The target is a bacterial antitoxin of the YwqK family.

Target sequence: MGAEEFGGDGVHVERHRDGSVRARGPVLDGKPEGYWEWFRLDGTKLRSGHFTDGEPVGEWATYDRQGRLYKTTQR

Starting antibody Fv: VH: QVQLVQSGAEVKKPGSSVKVSCKASGGSSDEYTTSWVRQAPGQGLEYLGEVNEGFDTLNYNKKFKGRVTITADKSTSTAYMELSSLRSEDTAVYYCARGIYNPSKLGETSSYWGQGTMVTVSS VL: DVVMTQSPLSLPVTLGQPASISCRSSQSVVDSLGNNLLNWFQQRPGQSPRRLIYKASKRDSGVPDRFSGSGSGTDFTLKISRVEAEDVGVYYCMQWLHMPDTFGQGTKLEIK

Here is the predicted structure of the unmutated complex.
Amino acid sequence: MGAEEFGGDGVHVERHRDGSVRARGPVLDGKPEGYWEWFRLDGTKLRSGHFTDGEPVGEWATYDRQGRLYKTTQR
Amino acid sequence: QVQLVQSGAEVKKPGSSVKVSCKASGGSSDEYTTSWVRQAPGQGLEYLGEVNEGFDTLNYNKKFKGRVTITADKSTSTAYMELSSLRSEDTAVYYCARGIYNPSKLGETSSYWGQGTMVTVSS
Amino acid sequence: DVVMTQSPLSLPVTLGQPASISCRSSQSVVDSLGNNLLNWFQQRPGQSPRRLIYKASKRDSGVPDRFSGSGSGTDFTLKISRVEAEDVGVYYCMQWLHMPDTFGQGTKLEIK
Repeated sequence: MGAEEFGGDGVHVERHRDGSVRARGPVLDGKPEGYWEWFRLDGTKLRSGHFTDGEPVGEWATYDRQGRLYKTTQR
Repeated sequence: QVQLVQSGAEVKKPGSSVKVSCKASGGSSDEYTTSWVRQAPGQGLEYLGEVNEGFDTLNYNKKFKGRVTITADKSTSTAYMELSSLRSEDTAVYYCARGIYNPSKLGETSSYWGQGTMVTVSS
Repeated sequence: DVVMTQSPLSLPVTLGQPASISCRSSQSVVDSLGNNLLNWFQQRPGQSPRRLIYKASKRDSGVPDRFSGSGSGTDFTLKISRVEAEDVGVYYCMQWLHMPDTFGQGTKLEIK
């Protein structure tokens, strides 16, 4: 599903129902890997964070609609 | 493990409005989509619309031409559906359903349904 | 709107025997990533609907493996390998690629 958009490893894009980008980031071995970003319907960044072996790791950030850091979550 | 509890049955007159609530308990505060579906007596299922407050998505079935208003309050884990200008044809059970977004799977891998709210529109 | 057509609409089955329900859409329900945006739901008598299958073939959590979904594009099938008494109810397919989401008419499964 996610890994198949680009034929395996590489940058993967998930989309909202209107076709705009919902999430973007690398895929390795069919799992999220490295730095990922999530976007609202209007294109503003909602969240960012890292995965290792498909699991969220480290500090995850949530942003307001002005692009300012709103909240962090330790994973 | 997530339980959705809807507000109680309502009897309404034509031309009025109804607002049905859908409160989640037992779940996390992950990203989720709340959808609204209705079922007239003895009939099939009909989609009304959906909301995801985190991603700011909001979709309506255009058949209802703005008579449906769907909102969510993330602080109380409650979604609402309001249907205005009620007609007898709006008599139905109204269901909420919640899809929980799983970022590790890039999709809604869990789905839960409320118990339904009977809305009867009669003169 | 995309029209979803189920067959049969009434499905009497002997306990322990297989059951098969067909769903056809008036338009392709495959997204640009190759996903079939087609779900199957079960509604037992007097209960709320329950999602069984999402994206044509993926079982929801807690759904017995006797339920399987298959198909692509416009033609989809829900199969129950061995029908049990608890499987009585109405089964719906639904597409969610094209707004608005639309359901099939339902297939009422009964025990003979």

All structures and binding changes described here are computational predictions, not observations.

The first candidate carried H:E31M in CDR-H1 (H: and L: mark the binder's heavy and light chains, each numbered sequentially, and target residues have no prefix). The original glutamate formed a salt bridge with R47. The prediction placed this candidate level with the starting design, which remained the current lead. Methionine lay against R47, while neighbouring H:D30 took over the salt bridge, which probably made up for the lost charge.

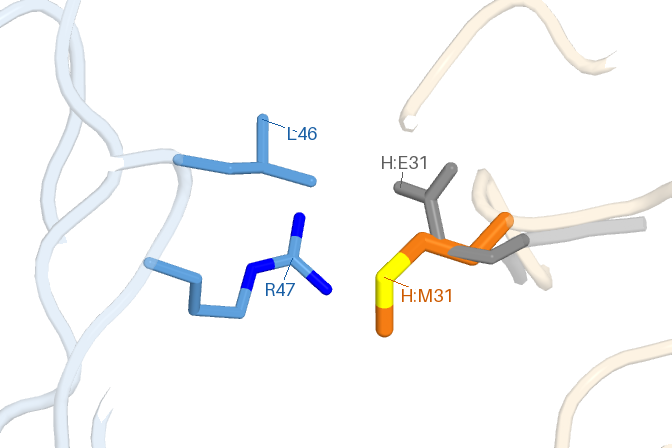
H:E31M beside target L46 and R47, with the old side chain in gray, the new one in orange and target residues in blue. The close-ups each come from a single predicted structure, whose polar contacts are dashed; the discussion ignores those that don't recur across predictions.

Next came H:G54D in CDR-H2, where the glycine only grazed R40 and L46. Predicted binding was essentially unchanged, and the substitution was set aside. The aspartate remained just as peripheral. Elsewhere, H:E31 gained packing against R47 and H:F55 against F39, apparently to little effect.

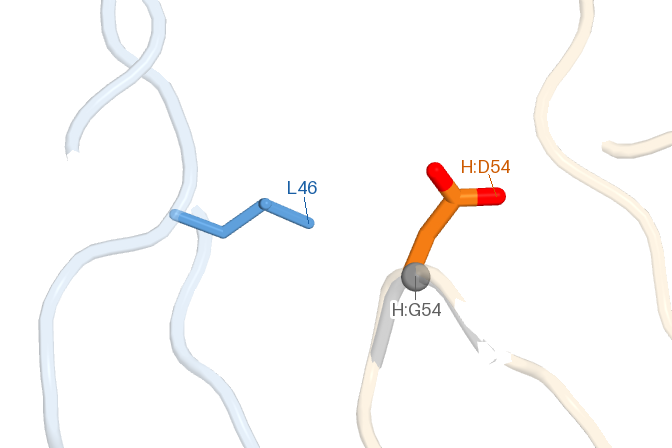
H:G54D near target L46.

H:S104Y/H:L106H altered CDR-H3, where the serine hydrogen-bonded to the backbone of target G54 and the leucine rested against E14 and W36. This candidate's modelled grip was far looser than the current lead's, and it was dropped. It could not be placed reliably on the target, so there were no new contacts to interpret. A bulky tyrosine or a polar ring in place of leucine might have disturbed the loop's fit, but their effects could not be separated.

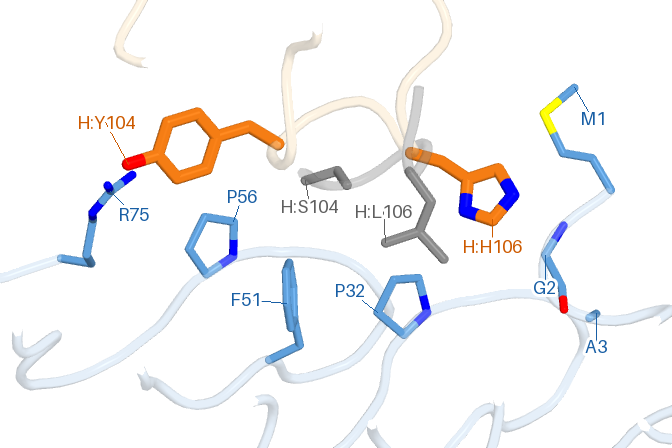
H:S104Y/H:L106H laid onto the earlier design's pose, with target residues including P32, F51 and P56.

H:S104R/L:L33N replaced the same serine, with its bond to target G54, along with a CDR-L1 leucine that made only slight contact with V13. The prediction put the pair above the current lead, and both substitutions were carried forward. H:R104 formed a salt bridge with E55 and lay against P56, while L:N33 hydrogen-bonded to the backbone of V13. Both made chemical sense: a long, positive side chain reached an acidic partner, and a small amide offered a hydrogen bond that leucine's side chain could not. This comparison alone did not show which mattered more.

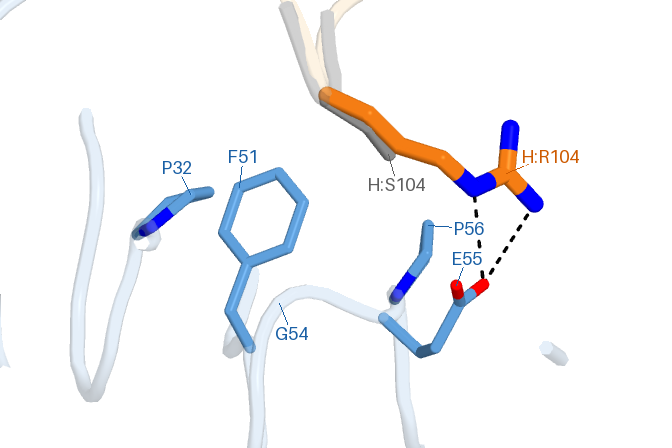
H:S104R among target P32, F51, G54, E55 and P56.

H:E31D/H:D56E changed the lengths of two acidic side chains. In the current lead, H:E31 touched L46 and paired with R47, while H:D56 in CDR-H2 paired with R65 and sat near the like charge of D42. The result was a decline in predicted binding, so neither was kept. H:D31 held the R47 salt bridge but lost L46, and H:E56 bridged to both R40 and R65. However, H:F55 lost its backbone hydrogen bond with L41, and H:P103 lost contact with W38. These losses may have outweighed the added salt bridge, a reminder that conserving charge does not guarantee the same fit.

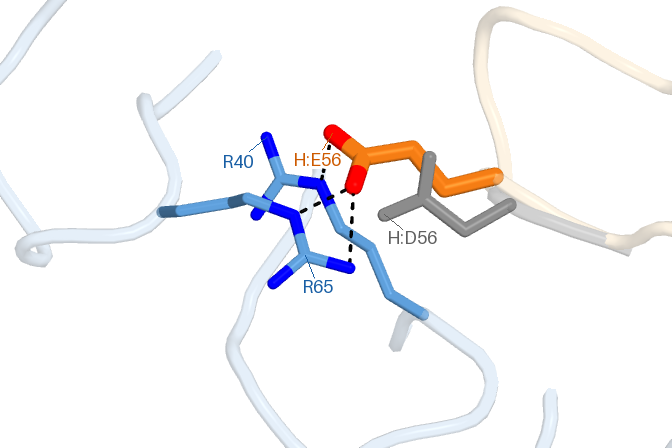
H:D56E with target R40 and R65.

In CDR-L3, L:W96D replaced a tryptophan whose backbone hydrogen-bonded to R17. The candidate was predicted to grip more tightly and became the current lead. The backbone bond persisted, and H:E53 gained a backbone hydrogen bond to R65. Since the tryptophan ring had no evident packing role, a small acid may have better suited the positive surroundings of R17, although it formed no salt bridge of its own.

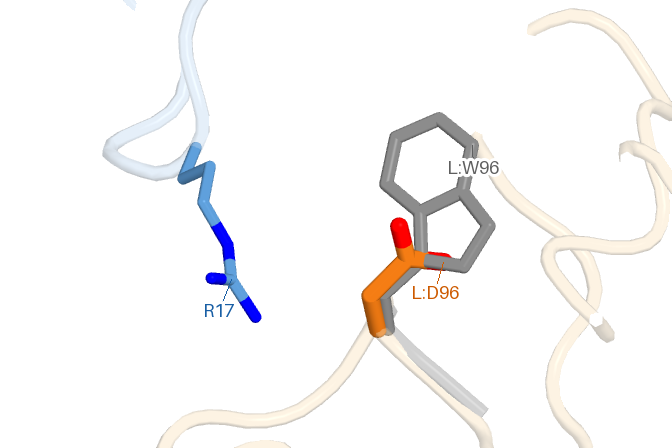
L:W96D beside target R17.

H:R104T/H:L106F returned to CDR-H3. The arginine paired with E55 and touched P56, while the leucine contacted F6, E14 and W36 and hydrogen-bonded through its backbone to R22. The calculation ranked this candidate below the current lead, which was retained. Threonine only brushed P32 and G54. Phenylalanine spread across H12, E14, V27, K31, P32 and W36, but the bond to R22 disappeared, as did the one from H:E53 to R65. The broader packing apparently did not repay the lost polar contacts, though neither substitution could be blamed individually.

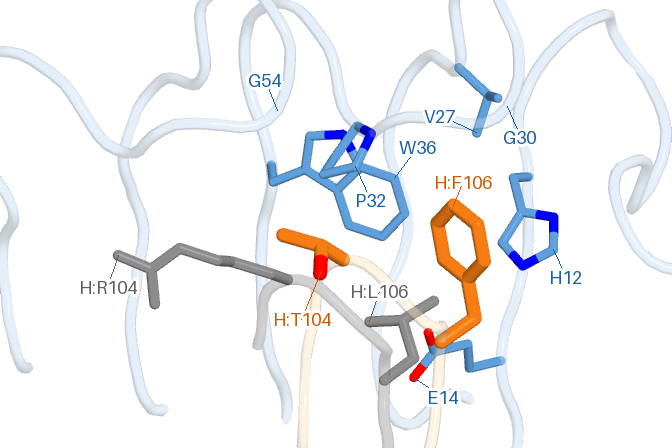
H:R104T/H:L106F with target residues including H12, E14, V27, P32, W36 and G54.

The next substitution was L:N33H. In the current lead, the asparagine sat against H12 and hydrogen-bonded to both E14 and the backbone of V13. Predicted binding fell sharply, and the asparagine stayed. The model gave no dependable arrangement for the complex, leaving the cause uncertain. Plausibly, the larger histidine ring could not reproduce the amide's hydrogen-bond geometry so close to the target's strand.

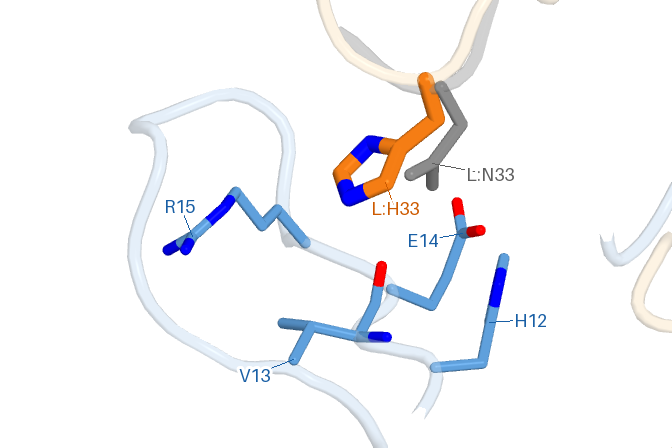
L:N33H laid onto the earlier design's pose, beside target H12, V13, E14 and R15.

H:D56Y exchanged the aspartate that paired with R65 for an aromatic residue. The computed hold on the target was far weaker, and the candidate was discarded. Tyrosine lay against R40 and R65 and hydrogen-bonded to the latter, but the salt bridge was gone, along with the backbone bond from H:E53 to R65. A neutral ring was probably a poor replacement for a compact negative charge beside these arginines.

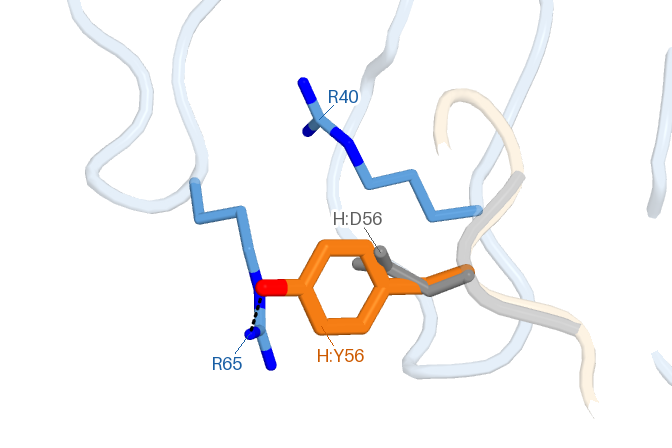
H:D56Y with target R40 and R65.

H:G54D was then tried on the current lead, whose glycine still only skimmed R40 and L46. This time the prediction placed it higher, and it was carried forward. The aspartate made only glancing contact with R40, L46 and R65, while H:E31 lost its packing against L46 and L:K58 lost a salt bridge with E5. These contacts did not explain the gain, although longer-range attraction to the arginines may have contributed. The same substitution had been neutral in the starting design, so its value appeared to depend on the rest of the binder.

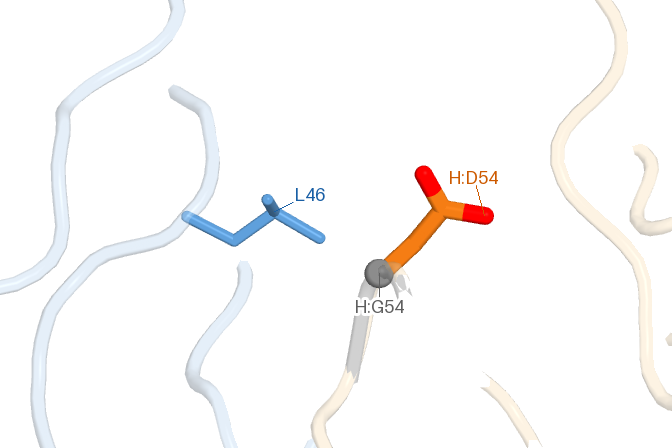
H:G54D in the later background, near target L46.

H:R104S restored the original serine in place of the arginine that engaged E55 and P56. Predicted binding hardly changed, and the current lead kept its arginine. Serine preserved the contact with P56 without the salt bridge. That bridge therefore seemed dispensable here, which suggested, without proving it, that L:L33N had supplied much of the earlier joint gain.

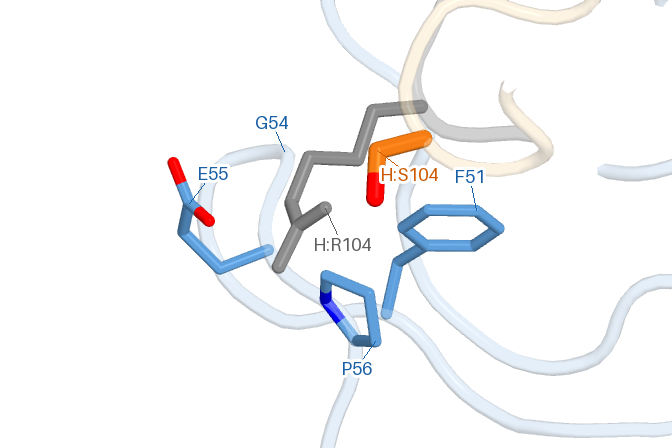
H:R104S among target F51, G54, E55 and P56.

At the adjacent position, H:K105L replaced a lysine that had no persistent contact with the target. The modelled grip was neither tighter nor looser, and the substitution was not adopted. Leucine found no lasting partner either, which probably explained why exchanging a charge for a hydrophobic group mattered so little.

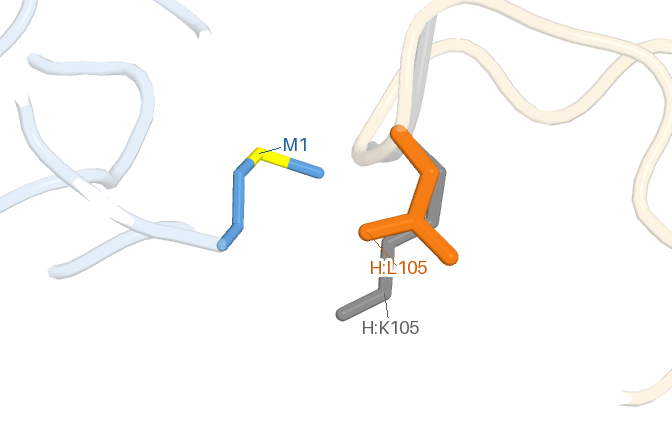
H:K105L with target M1.

H:E53V changed the CDR-H2 glutamate whose backbone hydrogen-bonded to R65. The calculation put it on a par with the current lead, which stayed in place. Valine made only faint contact with R65, and the hydrogen bond was absent. That bond thus seemed to contribute little, making it a doubtful explanation for the earlier outcomes in which it had appeared or vanished.

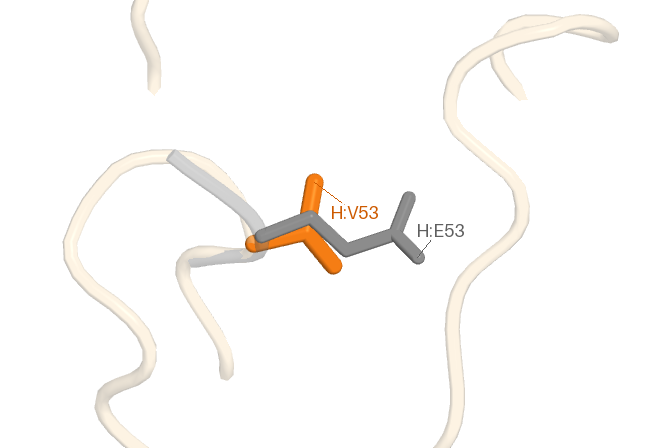
H:E53V, with no target residue near enough to be drawn.

H:L106I/L:N33D made a chemically modest change in each chain. The leucine contacted E14, W36 and W38 and bonded through its backbone to R22, while the asparagine touched H12 and bonded to the V13 backbone. The outcome was a large decline in predicted binding, and the pair was rejected. The binder shifted on the target. Isoleucine now met H12, V27, K31, P32 and W36, and aspartate formed a salt bridge with R15. H:F55 gained contact with F39, but the bonds to R22 and V13 were lost, as was the one from H:Y101 to W38. Either isoleucine's branching near the backbone or aspartate's inability to donate a side-chain hydrogen bond could have prompted the shift.

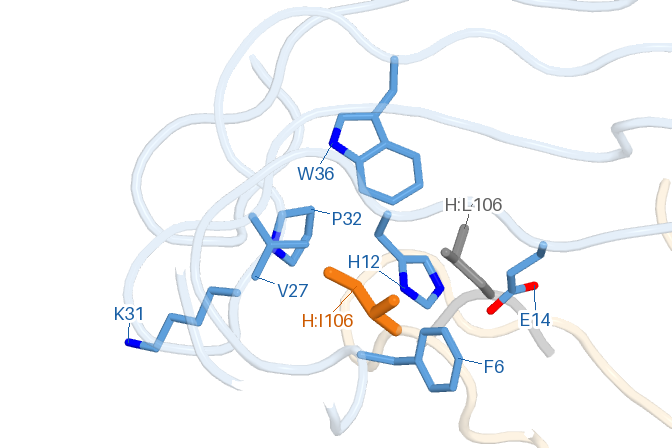
H:L106I with the old binder laid onto the new pose, among target F6, H12, E14, V27, K31, P32 and W36.

H:F55W enlarged a CDR-H2 ring that nestled among H16, R22, W38 and L46, at a residue that also shared a backbone hydrogen bond with L41. The expected grip was looser, so phenylalanine was retained. Tryptophan kept the backbone bond and most of the packing but lost W38, while H:Y101 gained a hydrogen bond to E14. The site probably fitted the smaller ring better.

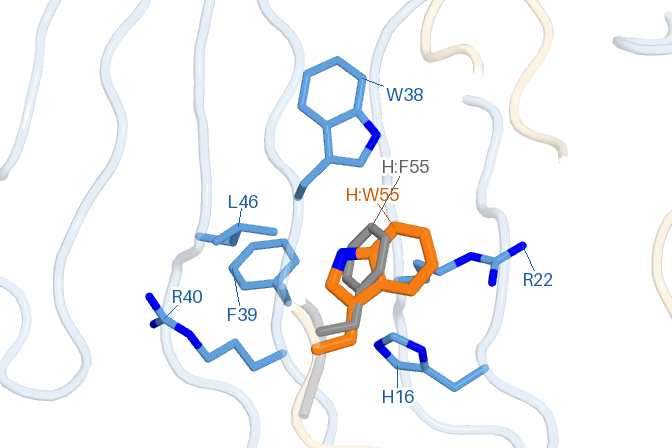
H:F55W among target H16, R22, W38, F39, R40 and L46.

The best design of the series carried H:G54D/H:S104R/L:L33N/L:W96D. It was predicted to bind far better than the starting design, and its interface was modelled with confidence.

Final sequence: VH: QVQLVQSGAEVKKPGSSVKVSCKASGGSSDEYTTSWVRQAPGQGLEYLGEVNEDFDTLNYNKKFKGRVTITADKSTSTAYMELSSLRSEDTAVYYCARGIYNPRKLGETSSYWGQGTMVTVSS VL: DVVMTQSPLSLPVTLGQPASISCRSSQSVVDSNGNNLLNWFQQRPGQSPRRLIYKASKRDSGVPDRFSGSGSGTDFTLKISRVEAEDVGVYYCMQDLHMPDTFGQGTKLEIK

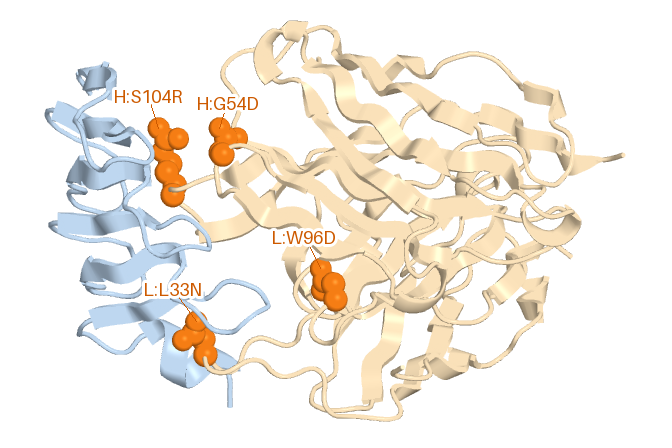
The whole final complex, with the target in pale blue, the binder in pale orange and the side chains that differ from the start as orange spheres.

Overall, the predictions favored a binder that met this target's arginines with acidic side chains: H:E31 at R47, H:E50 and L:D101 at R17, and H:D56 at R65. Aspartate was also preferred at L:96 and, in the later background, at H:54, although neither formed a salt bridge. Alongside these charges, H:F55, H:Y101, H:P103 and H:L106 supplied aromatic and aliphatic packing around W38. Hydrogen bonds involving backbone atoms completed the fit, linking H:F55 to L41, H:L106 to R22 and the small neutral amide of L:N33 to V13.

The predictions tolerated individual substitutions at H:31, H:53, H:104 and H:105. They disfavored a larger ring at H:55, tyrosine at H:56 and histidine at L:33. Every candidate that replaced H:L106, lengthened H:D56 or put a charge on L:N33 also fared worse, though each carried a second substitution. The favored binder kept phenylalanine at H:55, a short acid at H:56, leucine at H:106 and asparagine at L:33, and did not trade their fit for extra contacts.